# Designing a minibinder for a Bartonella DUF2087 protein

A phenylalanine marks this site on the target, a DUF2087 domain-containing protein from Bartonella. Its ring lies against the first and second helices of a 91-residue minibinder. All structures and binding effects described here are computed predictions, and none has been measured.

Target sequence: MGKEALHKRNTRNSLISAMTSPTLRTVYAAIILGANNLSDILKHIDSNAKTIHKSINRLLNLGLIQNTKEGFQAIDTLWQALEDKNVRNMENLSDRHLETEEMLSKIAQAFQKEKIYSETKVSKICNLFTIDFARLRRTLVESGFLKRYASKYQRVR

Starting binder: MEKERRDDDEEERRRIFNVFDFIWESHKRFYREAAAAASSNSDDVDDEVLAVLFLVFFFSFYRRVRIFLEDGPDDDVEKLDERFARFLFRR

Computed backbone of the complex, before any changes:
């Protein structure tokens, strides 16, 4: 086993450990959403400054965030290094879950009944719920929630 | 006419927010069930890996809705971010 493989395994274990901690993942999520200093994080998280400061230091030591001139920033490339069959499996399972009658009925409620939409607009709304928006759009039509004619779509149920 | 368009846009955002809430709760249950099924297979996956996978899907989903809401009032984004923080902090 080479040094690179051992490093990737250690990085993976550190990332998993951090994300199973409610406090660490909450602080990390705040940083991803734009809170880049302790004061901003404190405004959005109901926790004390000592706990959040400790969490920031832990995230820095794990290499999940970095301190820049603009403040704390998440290191996104670590997520790209997690090439895992379970990630691909969860994406497929999520799309299959969205295609159940219960989920399609609820997603259809994002559209106003009887209103006519362009394909671009339907696709943008579907893209809020899945990366594969064309699959969801097609399934909504095939299941009878949307009706397509020409290049337009209409919610019918 | 301009008031009518604002009312339509506000109604659309409200529909999207309501659908987001439902899908969010459904995905929490769905991932717990998927994690339980995977744990019965002792070879491949533990609860900590599934928690990371849940966060990956959750951040992607949440970010897409957040971008959609940024065209509207800052108040909508603040409500979404408060719900996100409350969920992750409180359970």
């Amino acid at each position: 086993m080479g040094k690179e493989a051992l490093h990737k395994r250690n990085t993976r274990n550190s990332l998993i450990s951090a994300m199973t901690s409610p406090t660490l993942r909450t602080v990390y999520a705040a940083i991803i959403l734009g809170a880049n200093n302790l004061s901003d994080i404190l405004k959005h998280i109901d926790s004390n400054a000592k706990t959040i400061h400790k969490s920031i230091n832990r995230l820095l030591n794990l290499g999940l965030i970095q301190n820049t001139k603009e403040g704390f920033q998440a290191i996104d490339t670590l997520w790209q290094a997690l090439e895992d069959k379970n990630v691909r499996n969860m994406e497929n399972l999520s799309d299959r879950h969205l295609e159940t009658e219960e989920m399609l009925s609820k997603i259809a409620q994002a559209f106003q009944k009887e209103k006519i939409y362009s394909e671009t607009k339907v696709s943008k709304i579907c893209n809020l719920f899945t990366i594969d928006f064309a699959r969801l759009r097609r399934t909504l039509v095939e299941s009878g929630f949307l009706k397509r004619y020409a290049s337009k779509y209409q919610r019918v149920r | 006419m301009e008031k009518e368009r604002r009312d339509d846009d506000e109604e659309e955002r409200r529909r999207i927010f309501n659908v987001f809430d439902f899908i969010w709760e459904s995905h929490k249950r769905f991932y717990r069930e998927a994690a339980a099924a995977a744990s019965s297979n002792s070879d491949d996956v533990d609860d900590e890996v599934l928690a990371v996978l849940f966060l990956v899907f959750f951040f992607s989903f949440y970010r897409r809705v957040r971008i959609f809401l940024e065209d509207g009032p800052d108040d909508d984004v603040e409500k979404l971010d408060e719900r996100f923080a409350r969920f992750l902090f409180r359970r």

That ring is target Phe129. Binder helix 1 also covers target Met103 and Ala110, helix 2 reaches from target Met19 to Leu128, and helix 3 rests on target Ala29 and Leu33. Each trial mutates the best design so far, and mutations carry forward only if they improve it.

1. Do p.Arg15Lys and p.Leu55Gln do anything to binding at all? Yes, they are predicted to weaken it. Binder Arg15 starts out hydrogen-bonded to the target's Ala110 backbone and lying against its Phe111 and Gln112, while binder Leu55 only grazes the surface. Lysine keeps the charge but may miss arginine's broad, flat tip. No reliable pose emerges to check this.

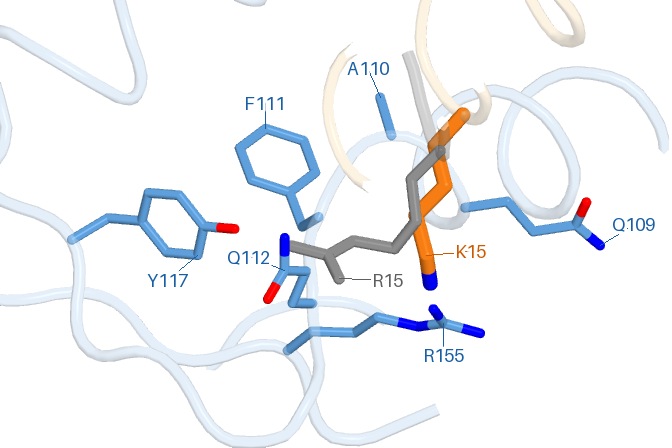
Binder p.Arg15Lys near target Ala110, Phe111 and Gln112, with the old side chain gray, the new one orange and target residues blue. Each close-up shows one of several predicted models, with close polar atoms joined by dashes; the description keeps to bonds found in a majority of the models.

2. Would a variant with p.Ile23Thr, p.Val52Ser and p.Arg64Met bind more weakly than the best design so far, or more strongly? Far more weakly, the prediction says, and it cannot be placed with confidence. Binder Ile23 normally contacts target Met103, Ile107 and Phe129, and binder Val52 meets target Met19. Small polar replacements probably suit these greasy partners poorly, and methionine cannot reproduce arginine's hydrogen bonds to the target backbone at Asn127 and Leu128.

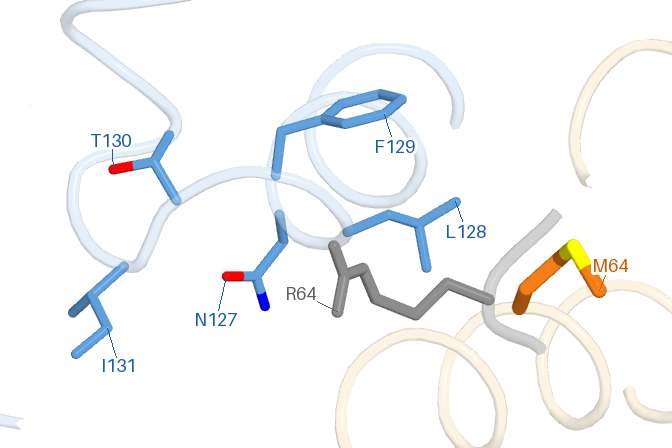
Binder p.Arg64Met beside target Asn127, Leu128 and Thr130.

3. Can I order p.Asp75Glu with p.Asp81Arg without worrying about losing binding? Yes, predicted binding holds about steady, though the pair is not kept. In helix 3, neither acid at position 75 makes lasting contact. The new Arg81 leans on target Leu33 and hydrogen-bonds to its backbone, where aspartate hardly reached, but the added contact brings no evident benefit.

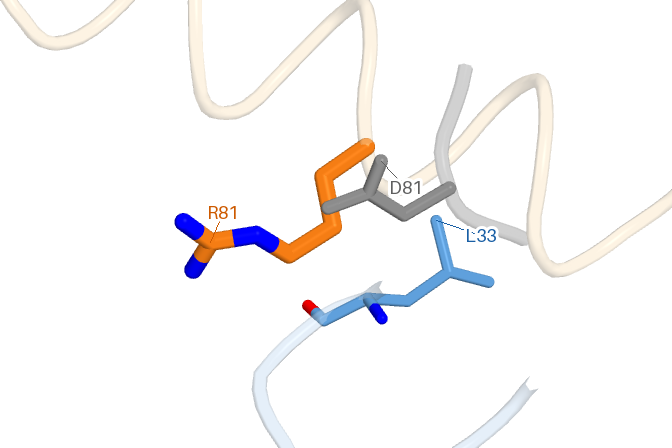
Binder p.Asp81Arg next to target Leu33.

4. Is binding gained or reduced with p.Val19Lys, p.Phe68Trp and p.Phe84Met? Greatly reduced, as modelled, with no dependable pose. Binder Val19 sits among target Lys106, Gln109, Ala110 and Phe129, where lysine might bury a charge beside another positive one. The other mutations change rings resting on target Leu128 and Leu33, so the blame may be shared.

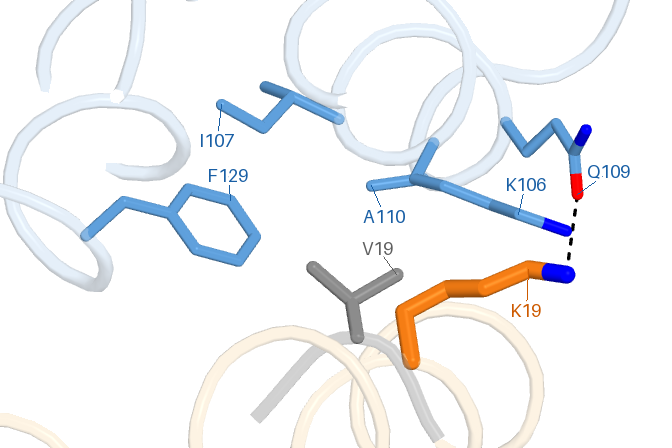
Binder p.Val19Lys among target Lys106, Ala110 and Phe129.

5. Do p.Phe57Trp, p.Arg66Met and p.Phe89Thr render the binder less effective? Yes, it is predicted to bind less well. The pose moves, bringing the new tryptophan to target Ser94 and the methionine to target His44. Binder position 89 leaves target Thr26 and merely brushes target Asp84, suggesting that helix 3 loses a useful support.

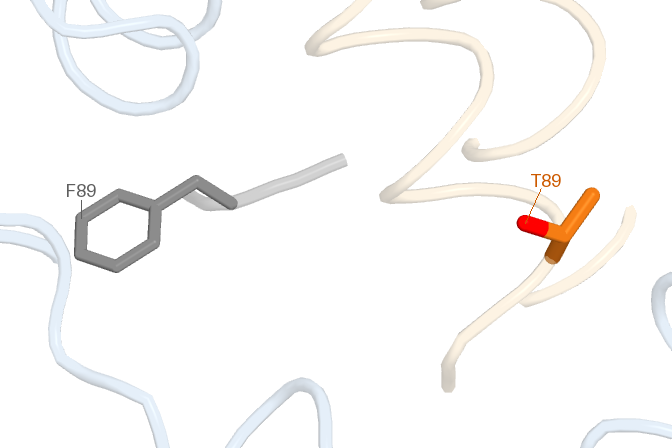
Binder p.Phe89Thr, with the old binder laid onto the new pose and no target residue close enough to draw.

6. Is binding enhanced by p.Tyr31Phe with p.Val52Trp? Yes, predicted binding is enhanced, and both carry forward. Binder Tyr31 has no stable partner, whereas phenylalanine, lacking the hydroxyl, settles against target Met90, Leu93 and Ser94. In helix 2, the tryptophan keeps target Met19 and adds target Leu15. Either mutation may help by burying more nonpolar surface.

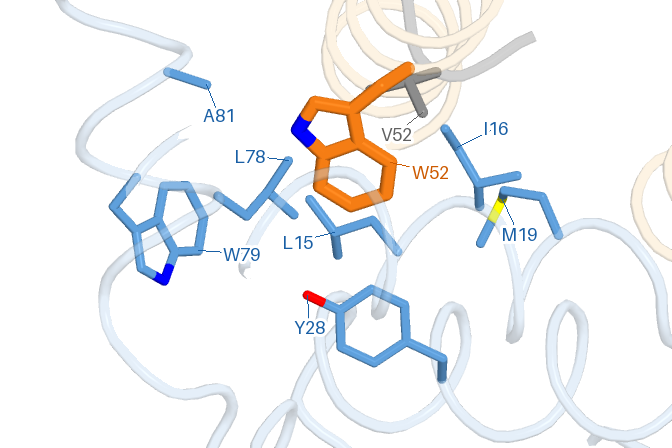
Binder p.Val52Trp near target Leu15, Met19 and Tyr28.

7. Do p.Ser26Phe, p.Glu48Ala and p.Phe84Leu affect binding at all? Yes, they weaken computed binding. The new ring at 26 touches target His97 and Met103 but gives up serine's hydrogen bond to that histidine. The smaller Leu84 scarcely reaches target Leu33, and the binder shifts. Position 48 has no steady contact before or after, making the other mutations likelier causes.

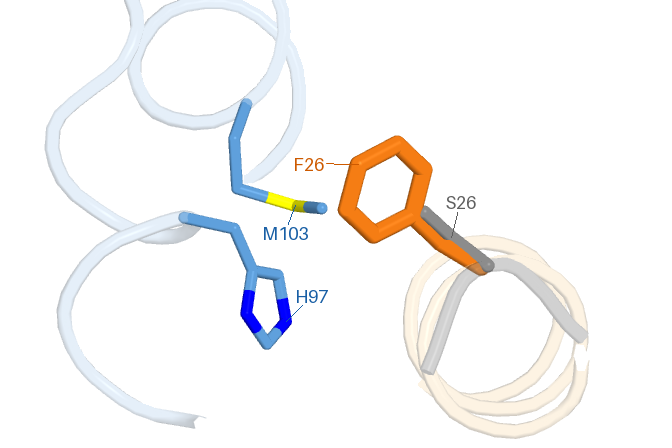
Binder p.Ser26Phe by target His97 and Met103, with the old binder overlaid on the new pose.

8. Would p.Phe59Arg with p.Tyr62Arg make binding weaker or stronger? Weaker is the prediction. These helix 2 rings cover target Ile32, Trp79 and Leu33. In an altered pose, binder Arg59 forms a salt bridge with target Glu91, and binder Arg62 hydrogen-bonds to the target's Ala74 backbone. The polar links apparently fail to repay the lost hydrophobic packing.

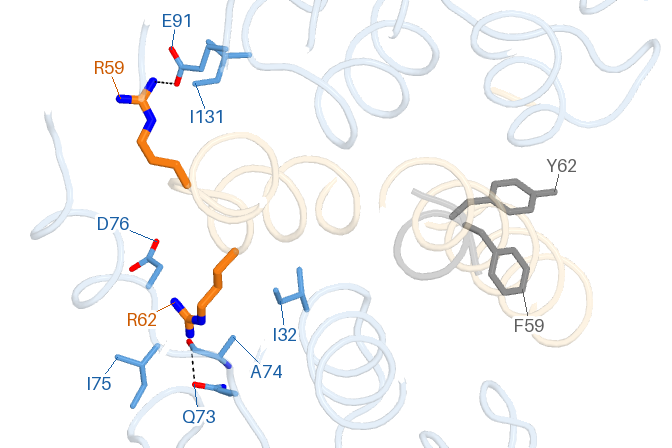
Binder p.Phe59Arg and p.Tyr62Arg near target Ile32, Ala74 and Glu91, overlaid in the new pose.

9. Can I order p.Glu48Ala, p.Val56His and p.Leu88Ala without fear of losing binding? Yes, binding is expected to improve greatly, and all three are kept. Binder His56 lies against target Trp79 and Val87, plausibly filling space that valine left open. Binder Ala48 meets target Thr20, while Ala88 eases off target Ala29. Nearby, binder Trp52 gains target Leu64 and binder Leu55 gains target Tyr28. Helix 2 seems better seated, though no single mutation can take the credit.

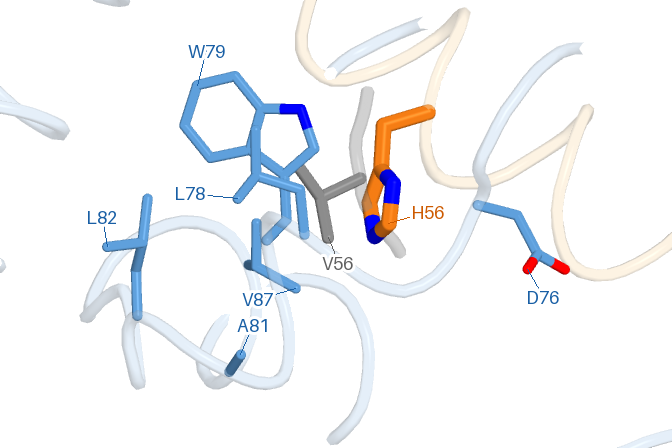
Binder p.Val56His beside target Leu78, Trp79 and Val87.

10. Is binding gained or reduced with p.Ser60Lys and p.Arg64Lys? Sharply reduced, by prediction. Binder Ser60 skims target Asp76 and Ile131, but lysine there finds no steady partner. Binder Lys64 retains the hydrogen bond to the target's Asn127 backbone, while trading packing against target Asn127 and Ile131 for Leu128. These modest changes do not readily explain so large a loss.

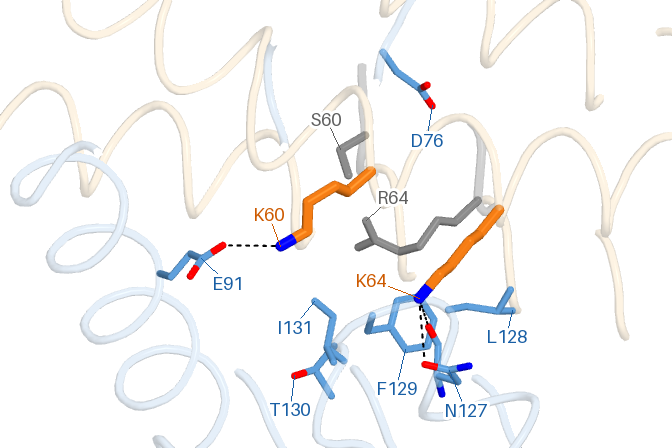
Binder p.Arg64Lys and p.Ser60Lys with target Asp76, Asn127 and Ile131.

11. Do p.His27Lys and p.Phe68Val make the binder less effective? Yes, its modelled binding is far poorer. Binder Lys27 preserves histidine's hydrogen bond to target Ser94 and adds a salt bridge to target Asp95, but leaves target Leu98. Binder Val68 still meets target Leu128, with a smaller side chain. Ring packing may matter more here than an extra charge pair.

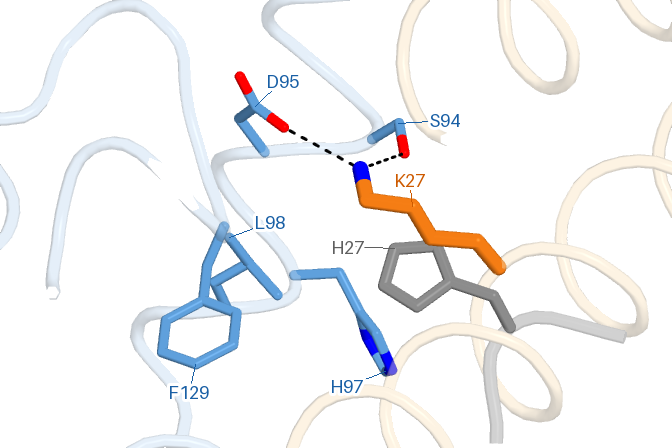
Binder p.His27Lys near target Ser94, Asp95 and Leu98.

12. Is binding enhanced by p.Val19Ala, p.Leu55Val and p.Phe89Lys? No, it is predicted to be greatly diminished. Of valine's partners, binder Ala19 keeps only target Phe129. As the pose moves, position 55 exchanges target Arg25 and Tyr28 for Trp79. Binder Phe89 covers target Thr26, Ala29, Ala30 and Leu33, a largely nonpolar patch that charged lysine all but abandons.

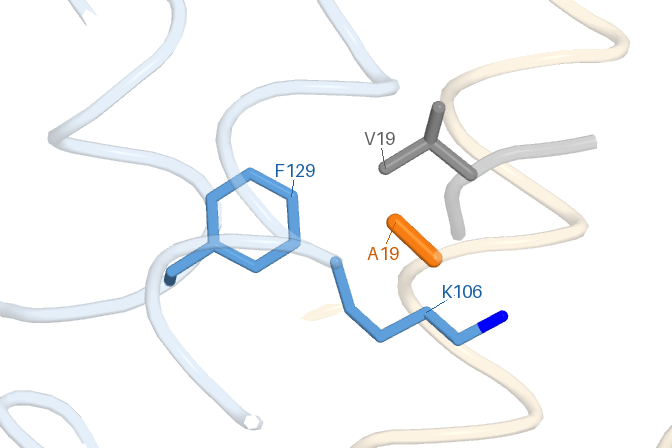
Binder p.Val19Ala by target Lys106 and Phe129, overlaid in the new pose.

13. Do p.Glu12Asp and p.Trp52Leu do anything to binding? Yes, they severely weaken it in the prediction. Binder Asp12 keeps the salt bridge to target Lys121 and adds polar links to target Gln112, Lys115 and Tyr117, but binder Arg15 loses its bond to target Ala110. At 52, leucine moves to target Leu15, Ile16 and Leu82, leaving tryptophan's niche among target Met19, Leu24, Arg25, Tyr28 and Leu64. Either disruption could be costly.

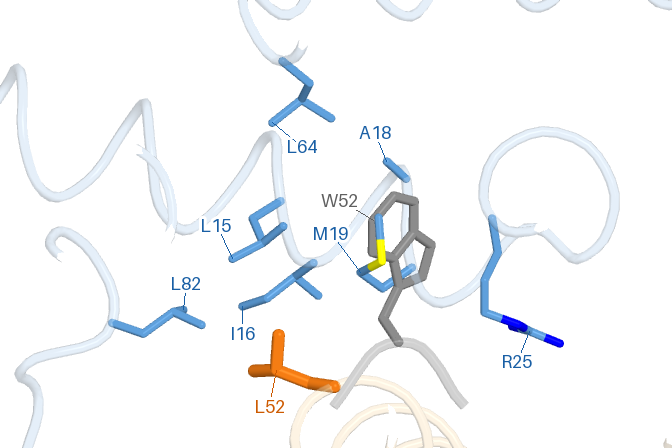
Binder p.Trp52Leu among target Leu15, Met19, Leu64 and Leu82.

14. Would the variant with p.Glu12Asp and p.Ser26Phe bind more weakly or more strongly? Much more weakly, as computed. Aspartate again gathers polar partners around target Lys115 as binder Arg15 loses its hydrogen bond to target Ala110. Phenylalanine again forfeits the bond to target His97, and the pose changes. The shorter acid may pull helix 1 out of place, or the bulky ring may push it.

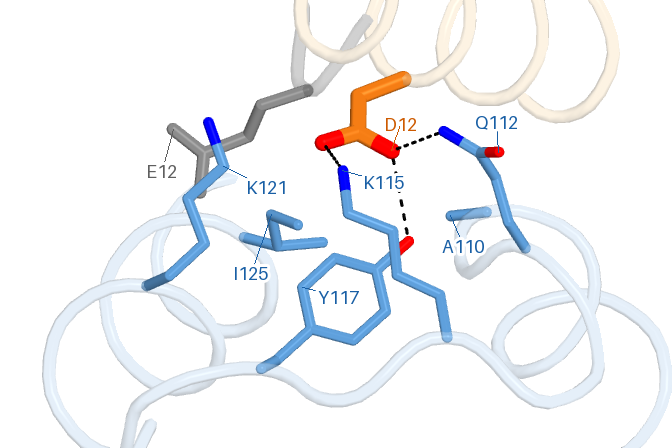
Binder p.Glu12Asp with target Gln112, Lys115, Tyr117 and Lys121.

15. Can I order p.Glu12Asp, p.Phe59Arg and p.Ser60Lys without risking binding? No, binding is expected to drop steeply. In a shifted pose, the new residues form salt bridges with target Lys115, Asp76 and Glu91, respectively. However, the ring at 59 no longer covers target Tyr28, Ile32, Ala74 and Ile75, and binder Trp52 leaves target Met19. Charge pairs again seem a poor exchange for packing.

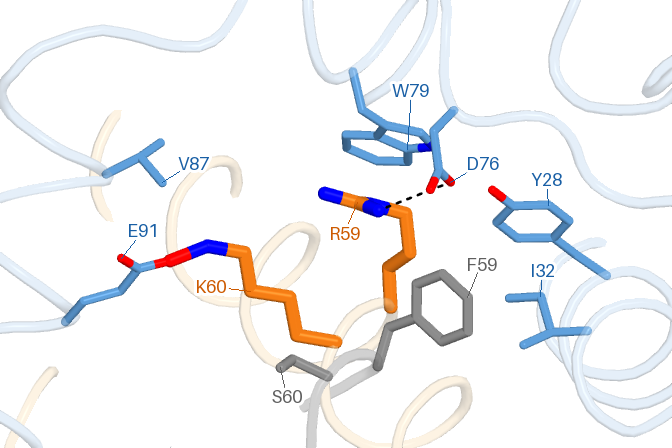
Binder p.Phe59Arg and p.Ser60Lys near target Tyr28, Asp76 and Glu91, overlaid in the new pose.

16. Is binding gained or reduced with p.Val49Glu and p.Tyr62Arg? Predicted binding is heavily reduced. Position 49 swaps hydrophobic contact with target Met19 for a salt bridge to target Arg12, while position 62 loses target Ile32 and finds no lasting replacement. The binder moves, perhaps because neither nonpolar spot accommodates a charge.

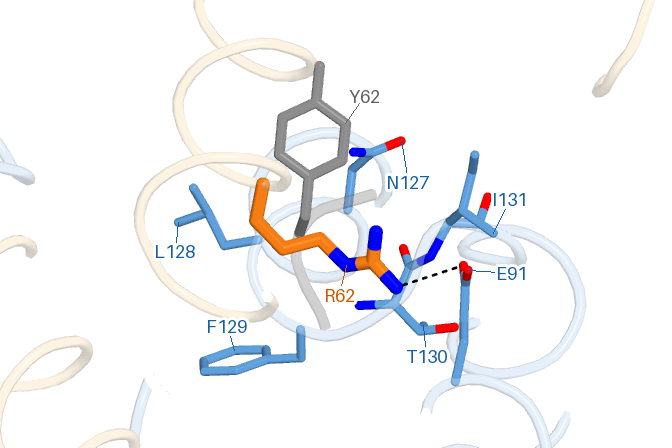
Binder p.Tyr62Arg with target Glu91, Phe129 and Ile131, overlaid in the new pose.

17. Do p.Leu53Arg, p.Ala88Gly and p.Phe89Met leave the binder less effective? Yes, far less effective, as modelled. Binder Arg53 keeps target Met90 and bonds to the target's Asn92 backbone, but loses leucine's contacts with target Asn86 and Val87. Positions 88 and 89 both let go of the target around Ala29 as the pose rearranges. Flexible glycine might also loosen helix 3.

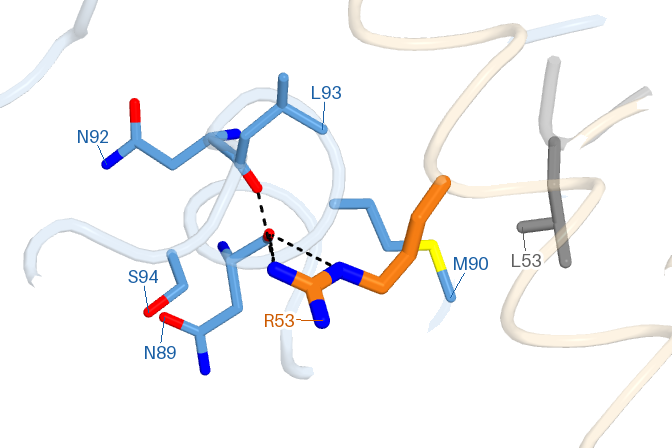
Binder p.Leu53Arg by target Met90 and Asn92, overlaid in the new pose.

18. Is binding enhanced by p.Arg15Tyr, p.Ala48Tyr and p.Phe84Gln? No, computed binding is greatly diminished. Binder Tyr15 touches target Ala110 and Gln112 without arginine's backbone hydrogen bond. Binder Tyr48 leaves target Thr20 for Arg12 and Ile16, and polar Gln84 gives up target Ala29, Ile32 and Leu33. The pose shifts and binder Ile23 loses target Leu98 and Ile107, so the damage probably extends beyond the mutated sites.

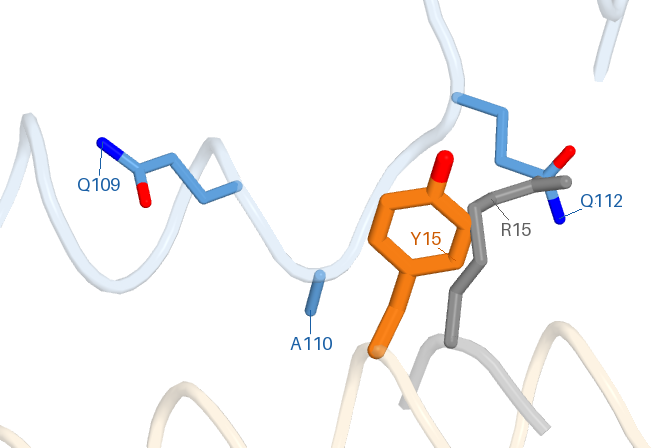
Binder p.Arg15Tyr near target Gln109, Ala110 and Gln112, overlaid in the new pose.

The best design overall comes from trial 9 and is predicted to bind far better than the start, with a confidently modelled interface. It carries p.Tyr31Phe, p.Glu48Ala, p.Val52Trp, p.Val56His and p.Leu88Ala.

Final binder: MEKERRDDDEEERRRIFNVFDFIWESHKRFFREAAAAASSNSDDVDDAVLAWLFLHFFFSFYRRVRIFLEDGPDDDVEKLDERFARFAFRR

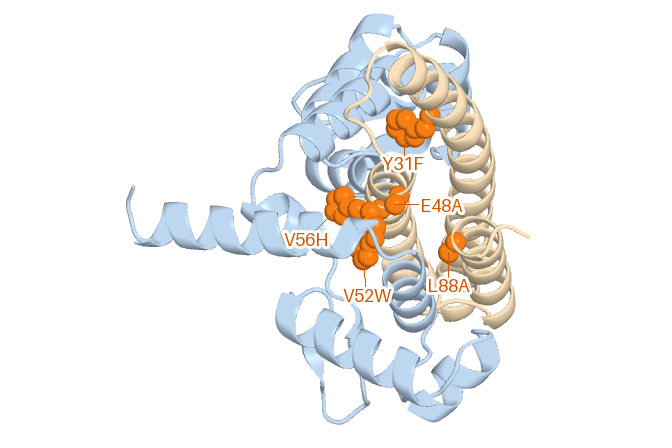
The final complex, with the target pale blue, the binder pale orange and side chains that differ from the start as orange spheres.

What does this target want from a binder? The predictions favor broad hydrophobic packing, although each position's role is inferred from mutations made in groups. On helix 1, they favor nonpolar Val19 and Ile23 against target Phe129, and Phe31 against target Met90. On helix 2, they favor rings: Trp52 by target Met19 and Tyr28, His56 on target Trp79, and Phe59 and Tyr62 over target Ile32. On helix 3, aromatic Phe84 and Phe89 cover target Ala29 and Leu33. Small alanines suit binder positions 48 and 88.

The favored polar links join binder Glu12 to target Lys121, binder Ser26 and His27 to target His97 and Ser94, and binder Arg15 and Arg64 to the target backbone. The predictions argue against shrinking the packing residues, putting charges in their place, or assuming that a similar side chain will serve. New salt bridges repeatedly accompany weaker predicted binding when existing packing is lost.